Biochemist: A phenylalanine in a loop near the C terminus marks the site on our target, a DUF4864 domain-containing protein. The binder is a 68-residue helical minibinder.

The target sequence is: MKRFGGMACWQAALIALALTACDSPPPSAVVLPGVAYVHPKRRSEADVARASEAFYAKETHGQDVVFRSVETERAGYYFYTKFAFEPPADARLVLEVVRTEATAPERYVFSTKVRPQFPVGEYVIGLTGKDAGSPKWVPIAWRLSVVDAQGKVLAATHSFLWGSPTDLGQK

The starting binder is: MSAMSQMLQMTREEQIAFYRQFDEEQSEILREAIKYYRRKEPGNEELQRALQRLSDALEEVRAAKAAQ

In silico complex, binder last:
């Protein structure tokens, strides 16, 4: 996670000021309050193994919960996520990523009964195995949201480059 | 308006000043995004020209940093 000249909050504020409610596909460029942070990070097998040796070998890491796109693979690109509220037990986490080689954003949905301890625990969301890309791969852009059982987006945030380059009518 | 749309509407001078602040990872992500959008709409000539201008500005910044 890297700031743009110490202006990470400024860049997010710039995007928020420029956006309307009806962005082009992906139409979900709107930031909705409630995501405290998302810290993306590449994690090698060794990185995850060290954490496991420090007590967090299970799907729950003490206060945290780990979601992996390929459950048996540990190395990958991870999104360390905290919400400012406790999502409903039947909510789902939706992660959308843009890859250079893809034709559209790819969507990952995580549903589980096991939840981190609120408010201290994190949702640790990993793109692993085949979804991790090469060891140096990073997504061009991503969006993370929590969605209730009725399909309502309760909170959402996205990376800097999320959104269509031609979304002029959706400002 | 998306950040990508906003950057494409900047002047060359604005783009250069903005990208001077990028680190190497941020620059690489933007290069990958340009590749993605070039491929996505190959027949959109207005977009292709705008992406080329952006790419030229990003390369100018990289060359200037390499020359110091």
């Amino acid at each position: 996670m890297k700031r743009f000249g110490g202006m990470a909050c400024w860049q997010a504020a710039l995007i928020a000021l420029a956006l309307t409610a009806c962005d082009s596909p992906p139409p979900s460029a709107v930031v909705l309050p409630g995501v405290a942070y998302v810290h993306p990070k590449r994690r090698s097998e060794a990185d995850v193994a060290r954490a496991s040796e420090a007590f967090y070998a299970k799907e729950t890491h003490g206060q945290d919960v780990v979601f992996r796109s390929v459950e048996t693979e540990r190395a990958g690109y991870y999104f360390y996520t905290k919400f400012a509220f406790e999502p409903p037990a039947d909510a789902r986490l939706v992660l959308e990523v843009v890859r250079t080689e893809a034709t559209a954003p790819e969507r990952y949905v995580f549903s589980t009964k096991v939840r981190p301890q609120f408010p201290v625990g994190e949702y640790v969301i990993g793109l692993t195995g085949k979804d991790a890309g090469s060891p140096k791969w990073v997504p061009i852009a991503w969006r993370l949201s929590v969605v209730d059982a009725q399909g309502k987006v309760l909170a959402a945030t996205h990376s800097f480059l999320w959104g269509s380059p031609t979304d002029l009518g959706q400002k | 308006m998306s950040a990508m749309s906003q950057m494409l509407q900047m002047t060359r001078e604005e783009q250069i000043a903005f990208y001077r602040q990028f680190d190497e990872e941020q620059s690489e992500i933007l290069r990958e995004a340009i590749k993605y959008y070039r491929r996505k709409e190959p027949g959109n000539e207005e977009l292709q020209r705008a992406l080329q201008r952006l790419s030229d500005a990003l390369e100018e910044v990289r060359a200037a940093k390499a020359a110091q």

Structural biologist: All structures here, and all verdicts on whether binding rises, falls or holds, are computed rather than measured. Each mutant is compared with the parent sequence, the best binder so far.

Biochemist: Does the binder mutant with Q6V and F22Y show enhanced predicted affinity?

Structural biologist: No, diminished. In helix 1, valine gives up glutamine's contact with target L14, while the new loop tyrosine only grazes target F160. The binder shifts, losing hydrogen bonds to target P165 and D167. Neither mutation can be blamed alone.

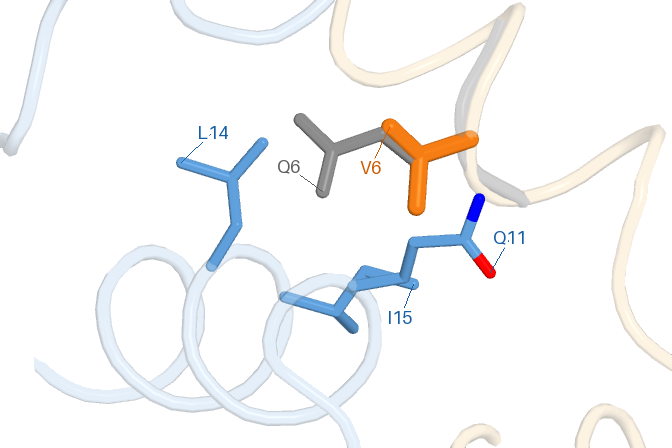
Q6V near target Q11, L14 and I15, with the old binder overlaid on the new pose; the old side chain is gray, the new orange and the target's residues blue. Throughout, dashed lines are the polar contacts of just the one model drawn; the description keeps to bonds found in a majority of the models.

Biochemist: Is F18Y a predicted gain-of-affinity mutation?

Structural biologist: No, modelled affinity is essentially unchanged. The pose moves, but either ring in helix 2 rests against target F160, so the hydroxyl seems to add little.

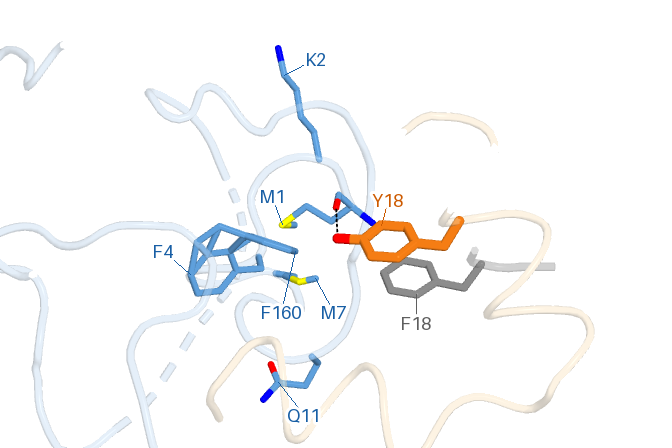
F18Y with target F4, M7, Q11 and F160.

Biochemist: Does Y36Q make the modelled association less stable?

Structural biologist: Yes, far less stable in the prediction. This helix 3 tyrosine lies against target V98, T100 and I140. The mutant cannot be placed reliably, so its contacts are unknown, but glutamine probably cannot replace the ring's broad packing surface.

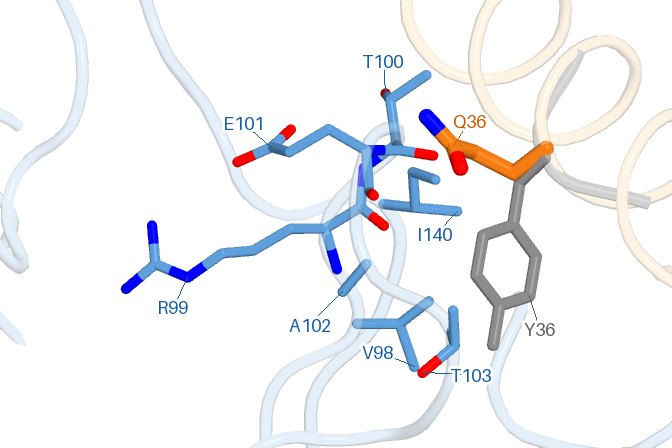
Y36Q overlaid on the earlier pose, with target V98, T100 and I140.

Biochemist: Would M1Q be worth keeping?

Structural biologist: Yes, predicted binding improves, and it enters the parent sequence. The terminal methionine touches target L168, whereas glutamine finds no lasting partner. The binder moves and also loses contacts with target T166 and D167, so the contacts don't explain the gain.

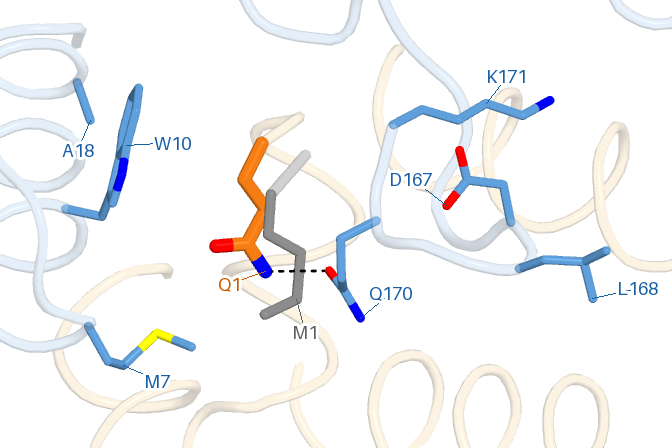
M1Q with target D167, L168 and Q170.

Biochemist: Is F22E favourable for predicted binding?

Structural biologist: No, unfavourable. The binder's loop phenylalanine brushes target F160; glutamate makes no steady contact, and the pose changes. A charge may sit poorly beside that nonpolar ring.

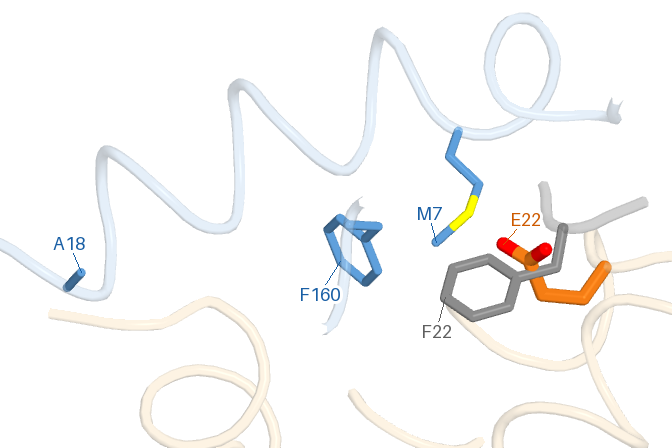
F22E with target M7, A18 and F160.

Biochemist: Does S2N enhance computed affinity over the parent sequence?

Structural biologist: No, it diminishes it. Serine in the binder's opening loop touches target G163 and hydrogen-bonds to the S164 backbone. Asparagine bonds instead to the backbone of target L161, W162 and G163, and the binder shifts. Those bonds may come at the expense of a better overall fit.

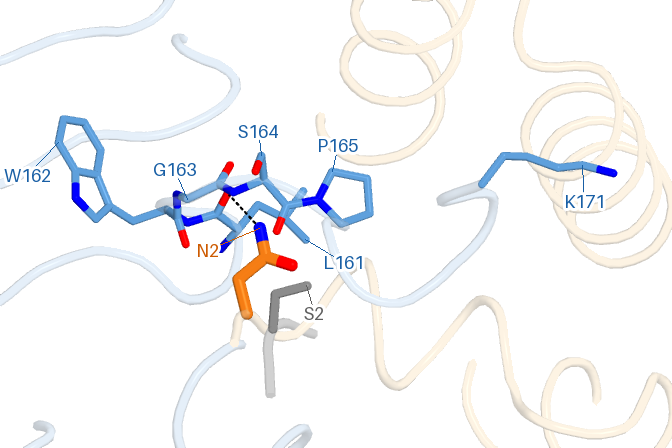
S2N with target L161, W162, G163 and S164.

Biochemist: Is I29V expected to gain affinity?

Structural biologist: No, predicted affinity holds level. Both side chains reach target V138 and I140 from helix 3, so isoleucine's extra carbon appears dispensable.

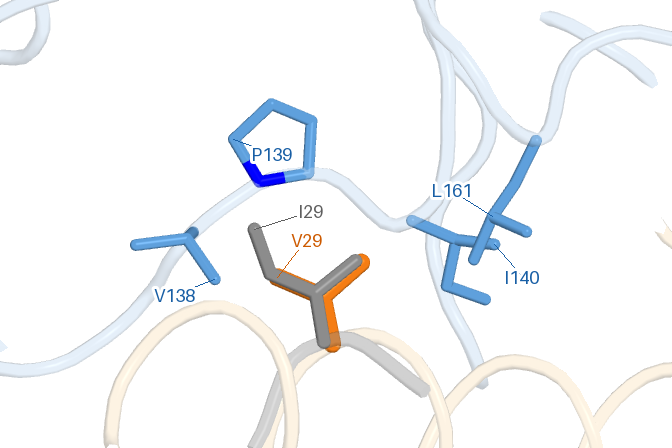
I29V with target V138, P139, I140 and L161.

Biochemist: Do S5A and Y37W together destabilize the modelled association?

Structural biologist: No, it is predicted to be more stable, and both are carried forward. In helix 1, alanine stays against target P165 but loses serine's hydrogen bond to its backbone. In helix 3, tryptophan trades tyrosine's bond to the target G163 backbone for packing across S164 as well as P165. Binder L47 also regains target T166. A larger ring plausibly suits the proline, though neither mutation is tested alone.

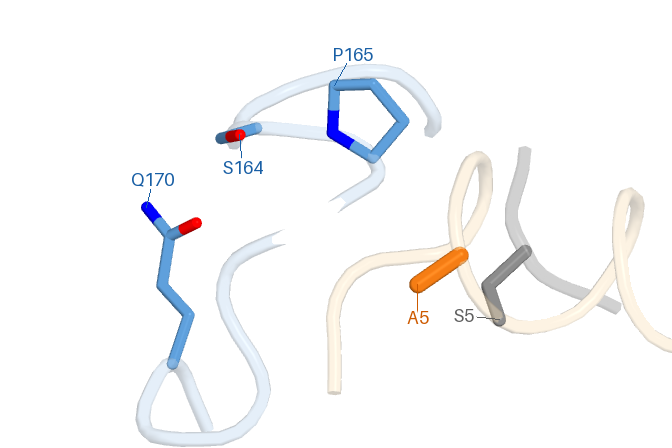
S5A with target S164, P165 and Q170.

Biochemist: Would A3G be worth adopting?

Structural biologist: Not especially; predicted binding barely changes. Alanine in helix 1 leans on target F160, while glycine makes a backbone-to-backbone hydrogen bond with it, perhaps an even trade.

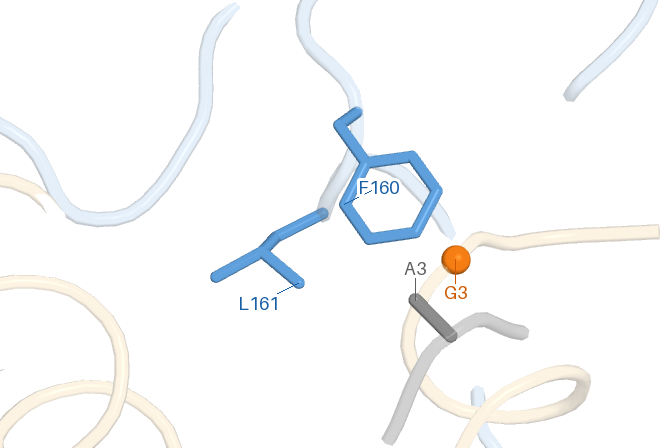
A3G with target F160 and L161.

Biochemist: Is I29L a favourable change?

Structural biologist: Yes, favourable for predicted binding, and it joins the parent sequence. Leucine keeps target V138 but leaves I140. Binder Y36 moves from target T100 and I140 toward A102 and T103, binder L8 meets target P165, and binder M7 leaves target F160. Leucine's different branching may let the wider interface settle better.

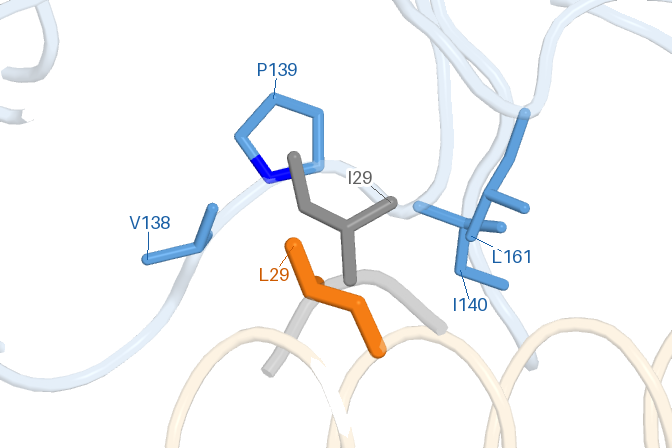
I29L with target V138, P139, I140 and L161.

Biochemist: Does the E25D mutant show enhanced affinity in the model?

Structural biologist: No, comparable. Glutamate in helix 3 only skims target V138, and the shorter aspartate has no regular partner. Binder L29 swaps target V138 for I140 and L161, with no evident benefit.

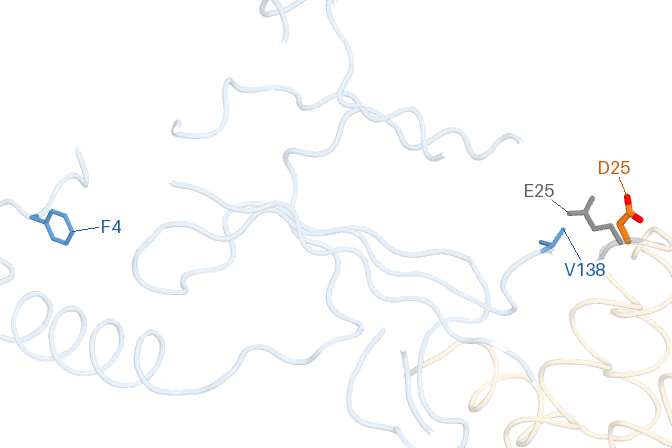
E25D with target F4 and V138.

Biochemist: Does F18Y with E25A bring a predicted gain in affinity?

Structural biologist: No, it stays about the same. The tyrosine keeps target F160, which binder M7 also regains, and alanine loses the faint touch on target V138. Binder position 25 seems to contribute little.

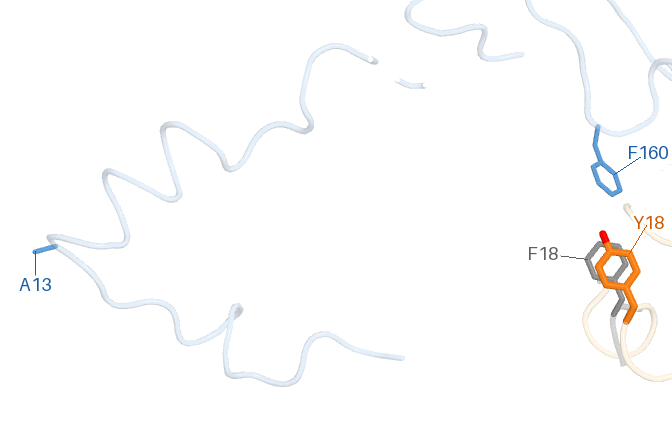
F18Y with target A13 and F160.

Biochemist: Does L29F make the computed association less stable?

Structural biologist: Yes, by a large predicted margin. Phenylalanine still reaches target V138, but the binder shifts and its L8 loses target P165. The rigid ring is probably too bulky where branched aliphatic side chains fit.

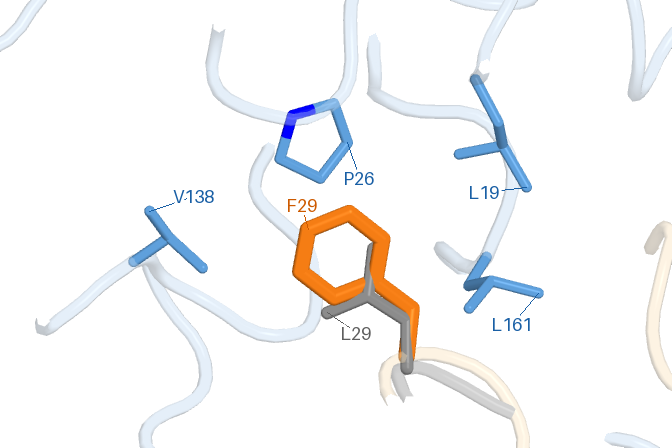
L29F with target L19, P26, V138 and L161, the old binder overlaid on the new pose.

Biochemist: Would A33V be worth keeping?

Structural biologist: Not especially; computed binding hardly moves. Valine in helix 3 packs against target I140 and L161, which alanine only grazes. Other nonpolar contacts form too, but binder L29 loses target V138 and binder K40 loses its hydrogen bond to target T103, possibly cancelling the benefit.

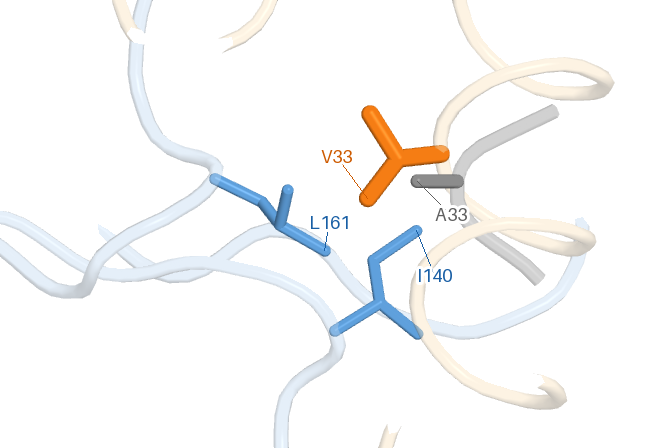
A33V with target I140 and L161.

Biochemist: Is E32T favourable for modelled binding?

Structural biologist: Neutral, neither favourable nor harmful. Threonine in helix 3 lies against target T100 and I140, as glutamate does, suggesting that the charge is unnecessary.

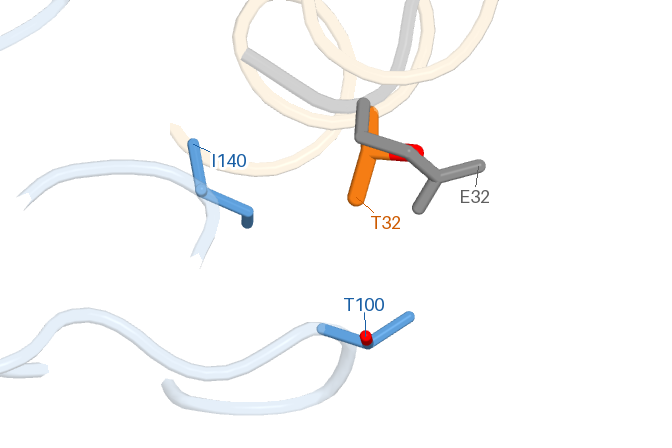
E32T with target T100 and I140.

Biochemist: Do K35R and L47H together enhance predicted affinity?

Structural biologist: No, it is comparable. In helix 3, arginine forms a salt bridge with target E101, where lysine has no stable contact. In helix 4, histidine keeps target T166 but loses P165. The pose shifts, bringing binder E32 near target E101, and that repulsion may help offset the bridge.

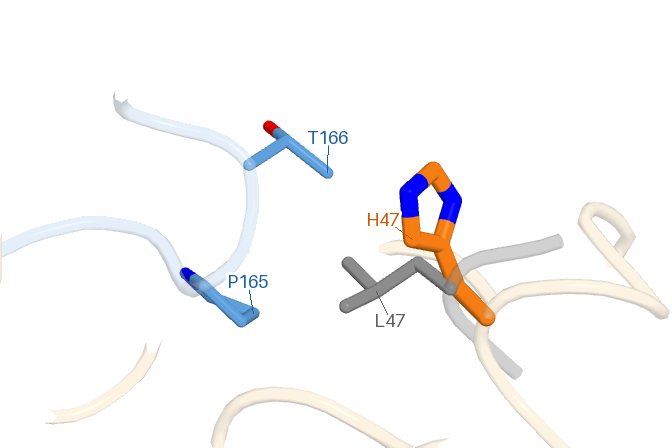
L47H with target P165 and T166.

Biochemist: Is Q6M a gain-of-affinity mutation in the model?

Structural biologist: No, predicted affinity is much the same. In this parent sequence, neither side chain engages the target consistently from helix 1.

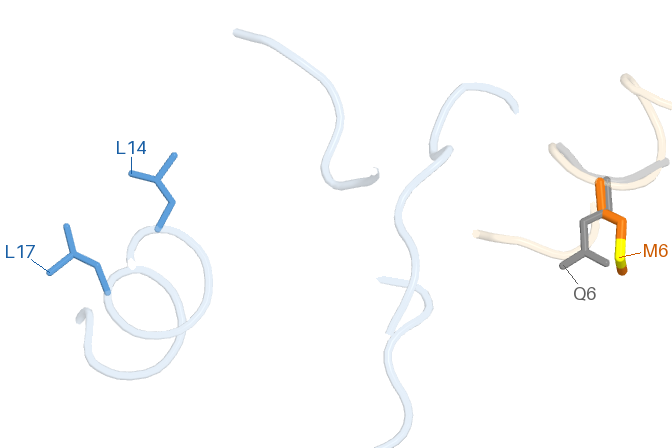
Q6M with target L14 and L17.

Biochemist: Do L8V and E32L make the modelled association less stable?

Structural biologist: No, predicted stability rises, and both enter the parent sequence. In helix 1, valine only brushes target P165, where leucine packs. Binder L32 keeps glutamate's partners, target T100 and I140, and binder M7 regains target F160. Leucine may match that largely nonpolar patch better, but the mutations aren't separated, and E32T suggests that removing the charge is not enough.

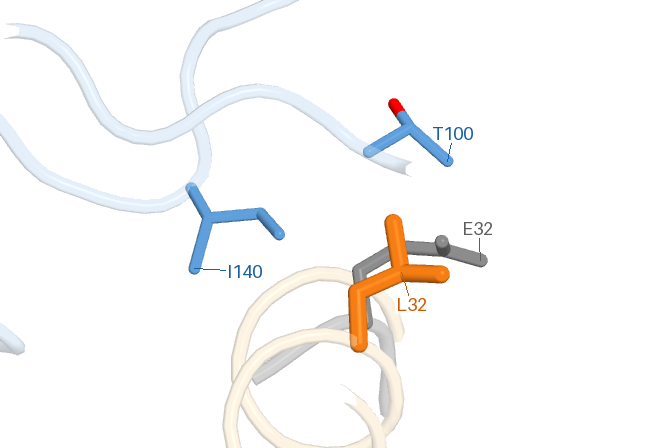
E32L with target T100 and I140.

Biochemist: Would M7H with Y36H be worth adopting?

Structural biologist: No, predicted binding declines. In helix 1, H7 replaces methionine's packing against target F160 with a hydrogen bond to its backbone and contact with L161. Binder H36 keeps target V98 and T103, gains I140 and bonds to the A102 backbone, but loses A104. Binder F18 also leaves target F160. Polar rings may be poor replacements for the lost packing, though either mutation could be responsible.

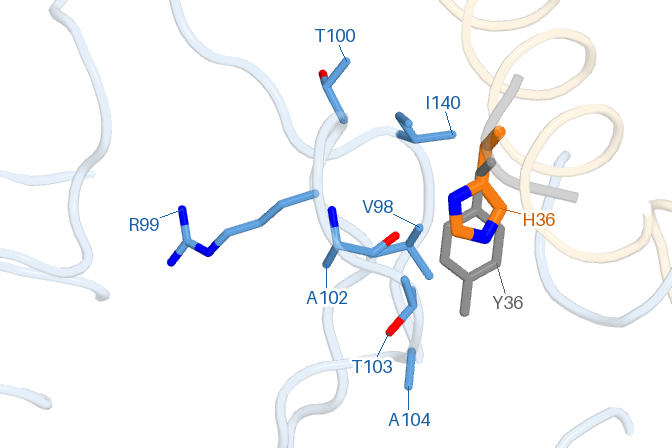
Y36H with target V98, A102, T103, A104 and I140.

Biochemist: Which design comes out best overall?

Structural biologist: The one carrying M1Q, S5A, L8V, I29L, E32L and Y37W. It is predicted to bind far better than the start, with a confidently modelled interface.

Its sequence is: QSAMAQMVQMTREEQIAFYRQFDEEQSELLRLAIKYWRRKEPGNEELQRALQRLSDALEEVRAAKAAQ

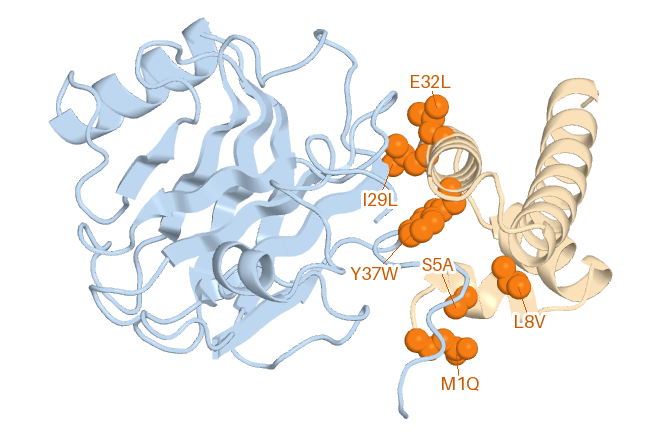
The final complex, with the target pale blue, the binder pale orange and side chains that differ from the start as orange spheres.

Biochemist: What does this target want from a binder?

Structural biologist: The predictions favour well-fitted nonpolar packing, much of it from helix 3. They prefer leucine at binder position 29 against target V138, and tyrosine at 36 across target V98 and the A102 to A104 loop. Leucine at binder 32 against target T100 and I140, and tryptophan at binder 37 over target G163 to P165, are favoured too, though each arrives with another mutation.

Binder A3, M7 and F18 gather around target F160, with glycine tolerated at 3 and tyrosine at 18. Binder S2, R39 and K40 supply hydrogen bonds to the target's loop backbones.

The predictions argue against phenylalanine at binder 29, glutamine at 36, glutamate at 22, asparagine at 2, and the pairs M7H with Y36H and Q6V with F22Y. An added hydrogen bond or salt bridge does not guarantee better predicted binding, so weigh it against the packing it displaces.